The binder covered a surface made largely of loops, with a few adjoining helical turns, on an NAD(P)-binding protein from Mycenaceae. This surface presented charged side chains, nonpolar patches and exposed backbone groups.

Target sequence: MSESSQTVLVVGASRGIGLALVEQLAATAGTRTLGTVRTASSELAGRLPNVTFLPLDISSEESVAAAAASVPELDILIVNAGMGSRDPVTTTSTEKLATYLDVNVLGPHRVLRAFLPALRKGKSKKIAFISSSSGSLEIQATPTSIGLAGCYGTSKTALNMLMVQASNELNRAGEGFAVISIHPGWVATDMGNAHGPGGMPPADSARQMLELIGKVDTSKSGAFYRFDGEKMPW

Starting minibinder, 75 residues: MTFDELLQELKEEVERYGSLANYIAAEDDKGAYILNVKTKEKFGLTLEQVKQVYDFLYEEFGEEQADNFRSGFFH

Computed backbone of the complex, before any changes:
């Protein structure tokens, strides 16, 4: 019988899409929900007593390793840590691009490597990287920039390739993983909403992405999706 | 540093490079901030200060620069 009990970790769960993901996962029967935050928050833990919050700074290998040590078994990993803005490649400093690459690419790589032993012990074996249409070469190779574009898009294209390679390696080894990346839509953070309405509510994006993640299996691995399950161009 | 000093730094940055080349506008569990990638210093921003930075950049440089700052708060 397919077991309804599962453990799900959301990396980057303190606010926005990540918070919406853990809120909805915690309301799902048979789900043990873990979320990472950079700094412990008694307020957040009090609001969501059914979520286990772990400190994790994605830019620190030591911090990531410490968080992974406390999670011996894991079914689903959702990697939602990222940062960026509209930053033209011709005027943005190399140091700023390096910071985006560290958070948006190296961070997910640290997380993947650290949590893979736990995922291997789990049943569902699903990994979802939150990416962006900004990382689609086909979408971005147009006269009009779409989304954040620029240096952020550069990092998300690299993240998409990281996802594809992880899928290939795990599937070639016959381990039965579903590894995907997901464009979550144009989603406003708390401060983005402070300038007036500007994006999809995080709850709507999270709901659709969790439906998608629930449906994927190994046959769907190595693909880039929009939040609603449509295939995204590379 | 003070908020007014931050605004002056951002103005000089855009004047020099055509963008906020060395500054990241972002949000974390403590709120909005601006990070100088060279010094690693973070300046926390209140909601009013986020609006004030937007308005300042708009007045000094126009909609594109102000929107680029604002876009740090979207995915």
């Amino acid at each position: 019988m397919s077991e309804s009990s599962q453990t799900v970790l959301v990396v980057g769960a303190s606010r926005g899409i990540g918070l919406a993901l853990v809120e909805q996962l915690a309301a799902t029967a048979g789900t043990r929900t873990l979320g990472t935050v950079r700094t412990a928050s008694s307020e957040l833990a009090g609001r969501l007593p059914n979520v286990t919050f772990l400190p994790l700074d994605i830019s620190s290998e030591e911090s990531v390793a410490a968080a992974a040590a406390s999670v011996p078994e894991l079914d689903i990993l959702i990697v939602n840590a990222g940062m960026g803005s509209r930053d033209p490649v011709t005027t943005t400093s190399t140091e700023k691009l390096a910071t985006y690459l560290d958070v948006n690419v190296l961070g997910p790589h640290r997380v993947l490597r650290a949590f893979l032993p736990a995922l291997r012990k789990g049943k569902s074996k699903k990994i979802a990287f939150i990416s962006s249409s900004s990382g689609s070469l086909e979408i971005q190779a147009t006269p009009t920039s779409i989304g954040l574009a620029g240096c952020y898009g550069t990092s998300k294209t690299a993240l998409n390739m990281l996802m594809v390679q992880a899928s290939n390696e795990l599937n070639r080894a016959g381990e039965g993983f579903a590894v995907i990346s997901i464009h979550p839509g144009w989603v406003a953070t708390d401060m983005g909403n402070a300038h007036g309405p500007g994006g999809m509510p995080p709850a709507d994006s999270a709901r659709q992405m969790l439906e998608l993640i629930g449906k994927v299996d190994t046959s769907k691995s190595g693909a880039f999706y929009r939040f609603d399950g449509e295939k995204m161009p590379w | 540093m003070t908020f007014d000093e931050l605004l002056q730094e951002l103005k000089e940055e855009v004047e020099r490079y055509g963008s906020l080349a060395n500054y990241i506008a972002a949000e974390d569990d403590k709120g909005a901030y601006i990070l100088n990638v060279k010094t690693k210093e973070k300046f926390g921003l209140t909601l009013e200060q986020v609006k004030q930075v937007y308005d300042f950049l708009y007045e000094e440089f126009g909609e594109e620069q102000a929107d680029n700052f604002r876009s740090g708060f979207f995915h």

All structures and outcomes here were computed, and none was tested experimentally. Each step made substitutions in the binder and was compared with the baseline, the best design up to that point. Substitutions were carried forward only where stated.

## Step 1: Leu45

Changing leucine 45 to histidine was predicted to impair binding. The loop leucine had only grazed target Met191, yet the variant could not be placed reliably on the target. A polar ring may have suited this position less well than a nonpolar chain.

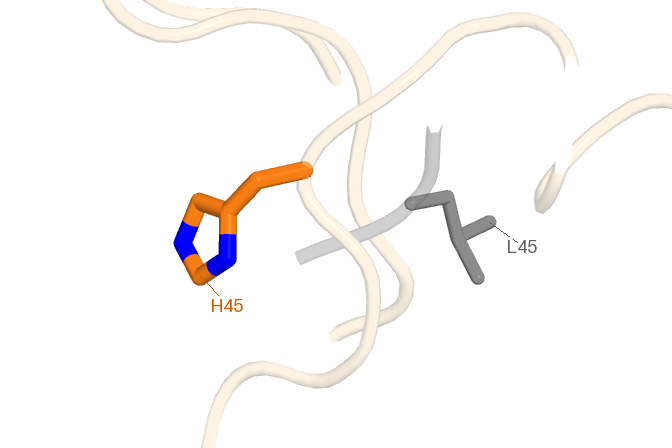
Leucine 45 (gray) to histidine (orange), overlaid on the baseline pose, with no target residue (otherwise blue) near enough to draw. Here and below, any dashes link polar atoms that lie close in one sampled model; the text follows the consensus of the predictions, so the two can differ.

## Step 2: Ala32 and Phe73

Alanine 32 to proline, with phenylalanine 73 to tyrosine, ranked far worse. Both original residues had rested against target Met191, and binder Phe73 also met target Thr189 and Gly192. The variant's binding mode was uncertain. Proline could have disrupted its strand, or the added hydroxyl could have crowded the interface.

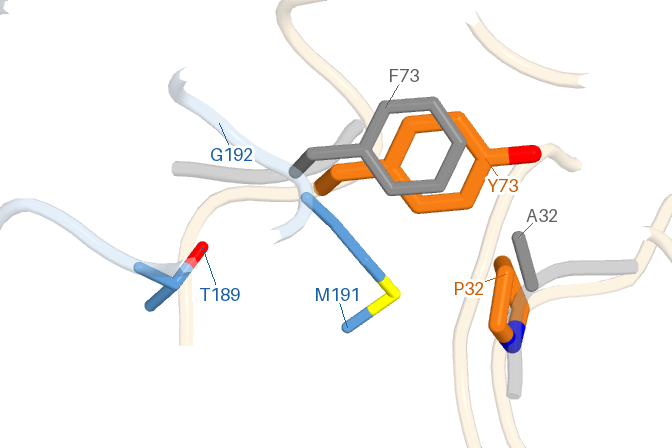
Alanine 32 to proline and phenylalanine 73 to tyrosine, with target Thr189, Met191 and Gly192.

## Step 3: Val37

Valine 37 to tryptophan was predicted to be severely damaging. The loop valine had lain against target Glu95 and Lys96, whereas tryptophan yielded no convincing complex. The large indole probably lacked room there.

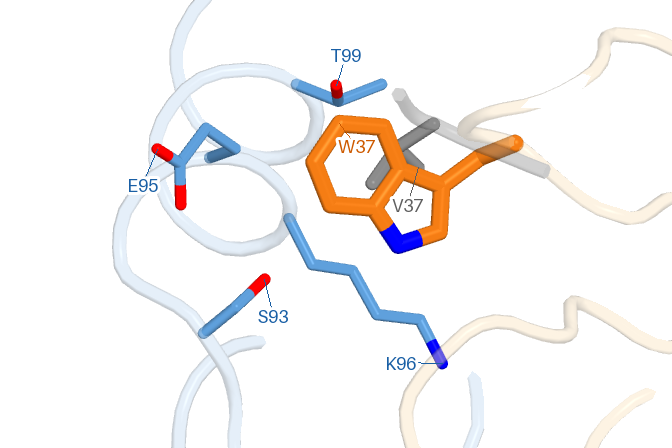
Valine 37 to tryptophan, with target Ser93, Glu95, Lys96 and Thr99.

## Step 4: Val37 and His75

Valine 37 to alanine and histidine 75 to asparagine were together predicted to be tolerated, leaving the baseline in place. Alanine still touched target Glu95 and Lys96, while asparagine kept the contact with target Ile17 and the backbone hydrogen bond to Val187. Elsewhere, binder Asp28 gained a salt bridge to target Arg38 and binder Lys38 met target Glu95, but binder Leu47 lost target Ala194.

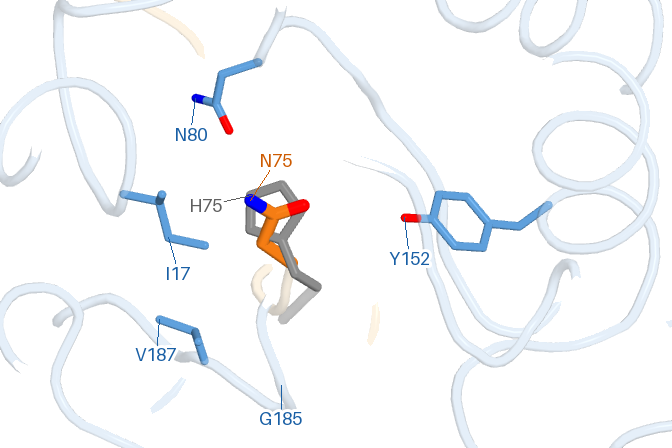
Histidine 75 to asparagine, with target Ile17, Tyr152 and Val187.

## Step 5: Arg16

Arginine 16 to glutamate ranked about level with the baseline. Neither residue, in the binder's first helix, made lasting contact with the target, which probably explained why reversing the charge mattered little.

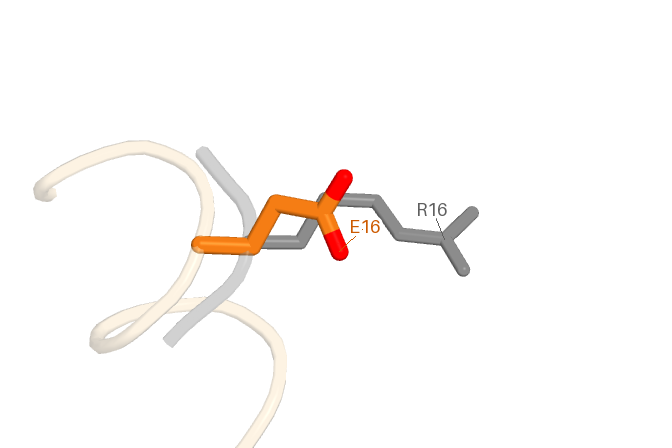
Arginine 16 to glutamate, with no target residue near enough to draw.

## Step 6: Glu27

Glutamate 27 to arginine was predicted to destabilize the complex. From the first strand, glutamate had hydrogen-bonded to target Thr189 and lain against Arg15 and Met191, its backbone also bonding to Arg15. The variant had no dependable placement, plausibly because it brought a positive charge beside the target's arginine.

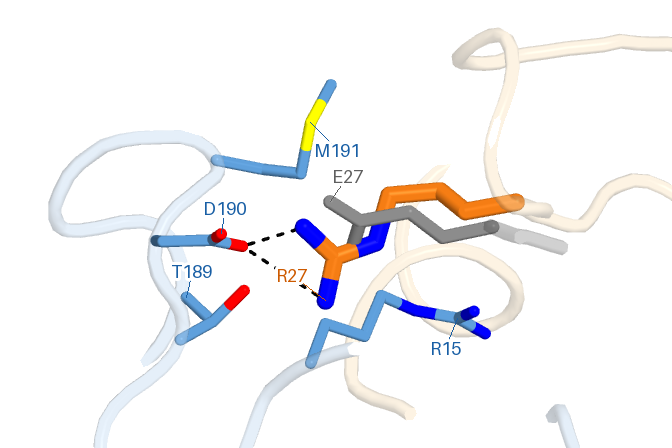
Glutamate 27 to arginine, with target Arg15, Thr189 and Met191.

## Step 7: Asp28 and Asp29

With aspartate 28 to tryptophan and aspartate 29 to threonine, the design was expected to be a much weaker binder. Both loop aspartates had brushed target Arg15, and the second also Ser14, Arg38 and Thr39. No reliable complex emerged. Either lost negative charge near the arginines or added bulk could have been responsible.

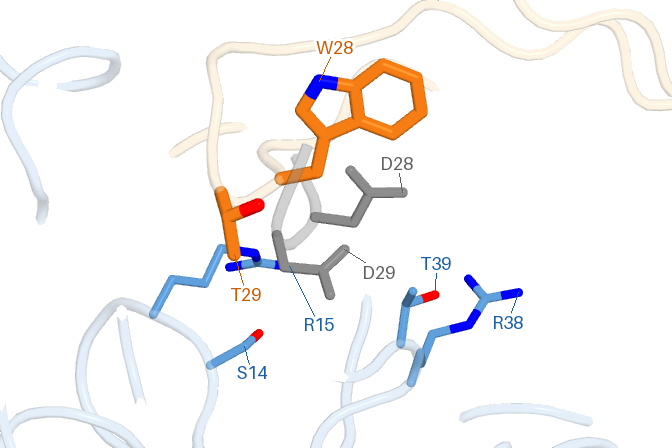
Aspartate 28 to tryptophan and aspartate 29 to threonine, with target Ser14, Arg15, Arg38 and Thr39.

## Step 8: Gly72

Glycine 72 to alanine was predicted to improve binding and entered the baseline. Like glycine, alanine only skimmed target Gly84 and Ser85, so the local contacts did not explain the gain, although binder Asp29 now leaned on target Arg38. Alanine favors helices more than glycine does and may have steadied the binder's third helix, where it sat.

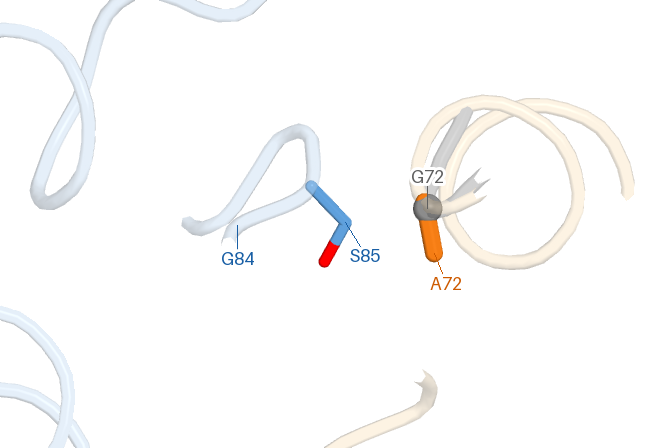
Glycine 72 to alanine, with target Gly84 and Ser85.

## Step 9: Glu27

Glutamate 27 to lysine ranked far below the new baseline. Glutamate had bonded to target Thr189 alongside Arg15 and Met191, but lysine's contacts could not be assigned with confidence. As with arginine, the result suggested that this site preferred a negatively charged hydrogen-bond acceptor to a cation.

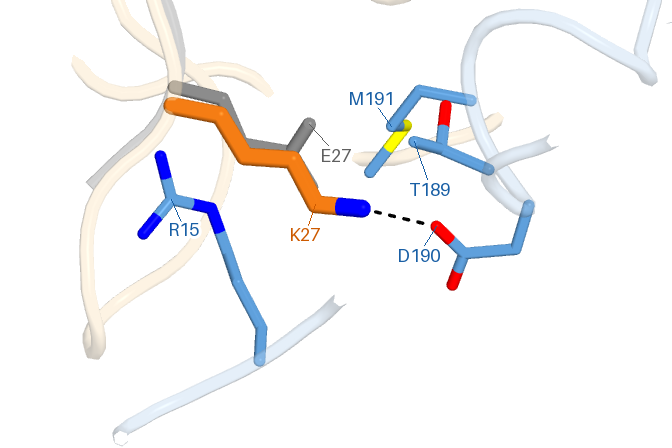
Glutamate 27 to lysine, with target Arg15, Thr189 and Met191.

## Step 10: Asn22

Weaker binding was predicted for asparagine 22 to alanine. The loop asparagine had hydrogen-bonded to target Ser93, which alanine scarcely reached. Binder Asp29 also lost its packing against target Arg38. New contacts from binder Glu27 to target Thr189 and from binder Asp28 to target Arg15 apparently did not compensate.

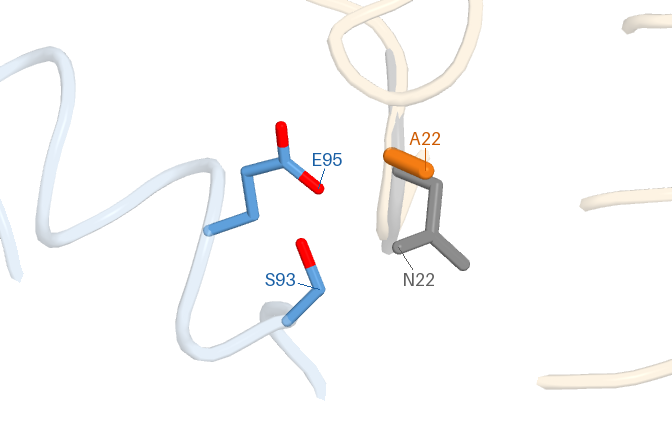
Asparagine 22 to alanine, with target Ser93 and Glu95.

## Step 11: Ala21 and Phe74

Alanine 21 to asparagine, with phenylalanine 74 to valine, was predicted to impair binding greatly. Both lay in loops. Asparagine kept the backbone bonds to target Ser93 and added a hydrogen bond to Thr91. Valine still met target Trp186, Ala188 and Gly192 but no longer Gly198. Loss of the aromatic ring seemed the likelier cause, though it was not tested alone.

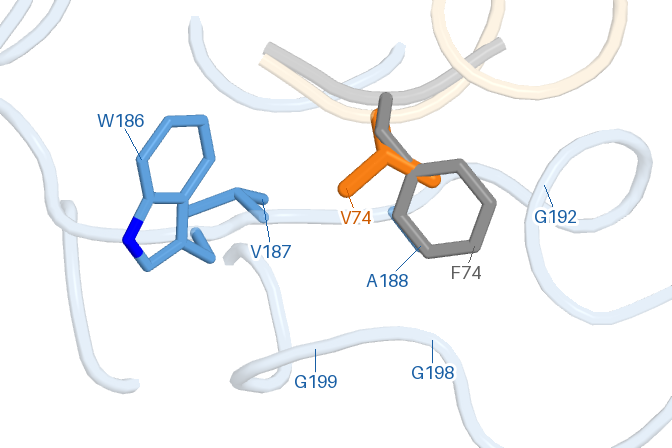
Phenylalanine 74 to valine, with target Trp186, Ala188, Gly192 and Gly198.

## Step 12: Asn68 and Phe73

Asparagine 68 to glutamine and phenylalanine 73 to valine together ranked far worse. In the third helix, asparagine had rested on target Arg86, while phenylalanine touched target Met191 and bonded through its backbone to Thr189. The variant found no trustworthy arrangement. Valine, smaller and less suited to helices, may have been at fault, but so may the longer glutamine.

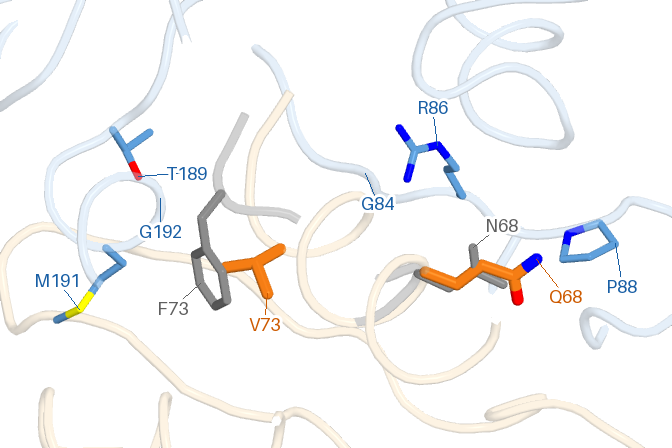
Asparagine 68 to glutamine and phenylalanine 73 to valine, overlaid on the baseline pose, with target Arg86, Thr189 and Met191.

## Step 13: Lys51 and Arg70

Lysine 51 to asparagine, with arginine 70 to histidine, was predicted to be damaging. In the second helix, asparagine gained a hydrogen bond to target His195 but lost lysine's contact with Ala194. In the third, histidine bonded to the backbone of target Met191 and pressed against Gly192 and His195, which arginine had only grazed. These contacts did not readily explain the decline.

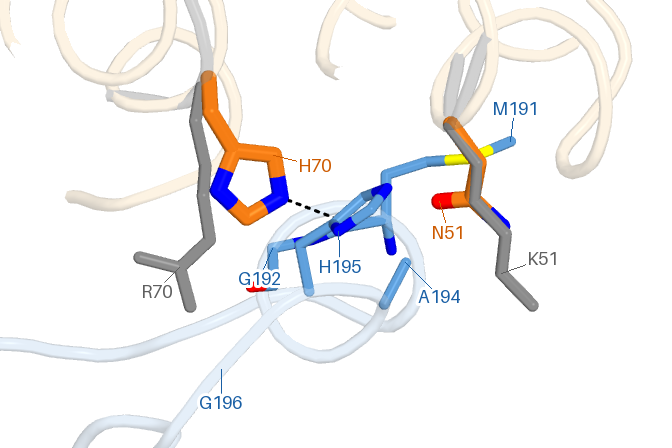
Lysine 51 to asparagine and arginine 70 to histidine, with target Met191, Gly192, Ala194 and His195.

## Step 14: Leu45

Leucine 45 to methionine left predicted binding essentially unchanged. Both made only glancing contact with target Met191. Set beside the histidine result, this suggested that nonpolar character mattered more here than exact shape.

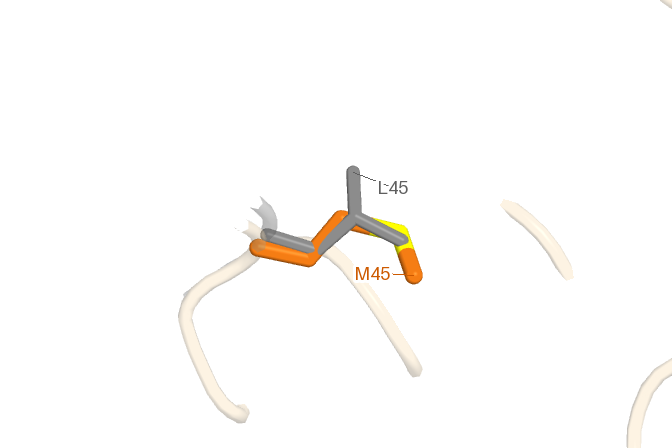
Leucine 45 to methionine, with no target residue near enough to draw.

## Step 15: Ala26 and Phe74

Alanine 26 to lysine and phenylalanine 74 to glutamate were predicted to destabilize the complex severely. Alanine, in the first strand, had lightly touched target Met83, and phenylalanine had covered target Trp186, Ala188, Gly192 and Gly198. The variant's position remained unresolved. Each substitution put charge beside a nonpolar surface, so either could have been costly.

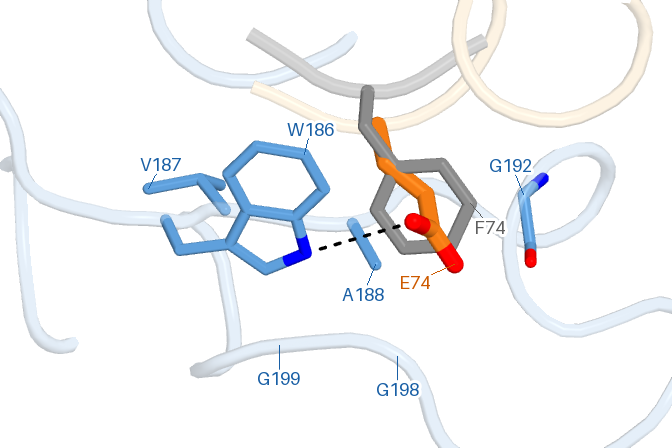
Phenylalanine 74 to glutamate, with target Trp186, Ala188, Gly192 and Gly198.

## Step 16: Lys30 and His75

Lysine 30 to aspartate, with histidine 75 to asparagine, was predicted to be advantageous, and both were kept. The loop lysine had brushed target Thr39, whereas aspartate made no persistent contact. Asparagine preserved the backbone bond to target Val187. Direct contacts thus left the gain unexplained. A more acidic loop may have complemented target Arg15 and Arg38, but neither substitution was tested alone.

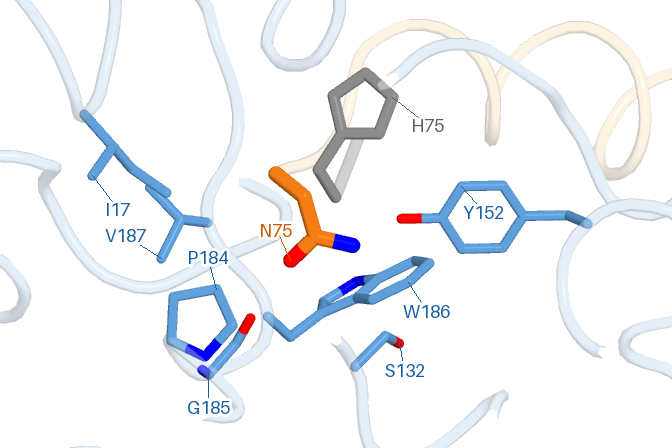
Histidine 75 to asparagine, with target Ile17, Trp186 and Val187.

## The resulting design

The best design combined glycine 72 to alanine, lysine 30 to aspartate and histidine 75 to asparagine. It ranked far better than the start, and its interface was predicted with confidence.

Final sequence: MTFDELLQELKEEVERYGSLANYIAAEDDDGAYILNVKTKEKFGLTLEQVKQVYDFLYEEFGEEQADNFRSAFFN

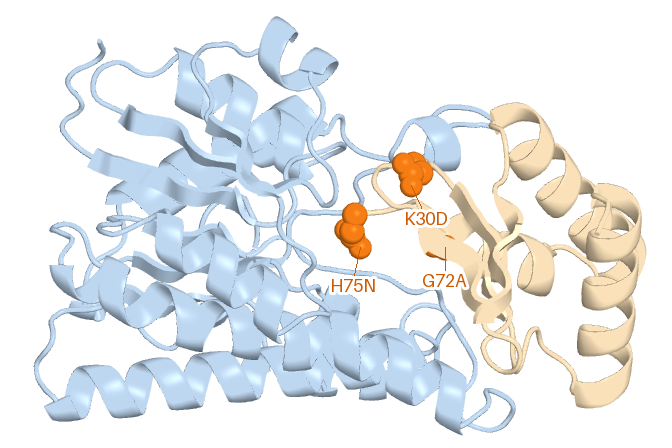
The final complex, with the target pale blue, the binder pale orange and the substituted side chains as orange spheres.

The predictions favored acidic binder residues facing the target's Arg15 and Arg38. In the final model, binder Glu27 and Asp29 formed salt bridges with the former, and Asp28 with the latter. They also favored keeping the binder's nonpolar contacts: Ala32 and Phe73 against target Met191, and Phe74 against target Trp186, although these were altered only in paired substitutions. Binder Ile24, never varied, lay against target Met83, Lys96, Thr99 and Tyr100.

Elsewhere in the binder, the preferred features were a hydrogen-bonding side chain at 22 for target Ser93, a small one at 37, a nonpolar one at 45, and alanine over glycine at 72. Position 75 bonded through its backbone with either histidine or asparagine. The predictions argued against positive charge at 27, bulk at 37 and, less certainly, replacing either interface phenylalanine or the aspartates at 28 and 29.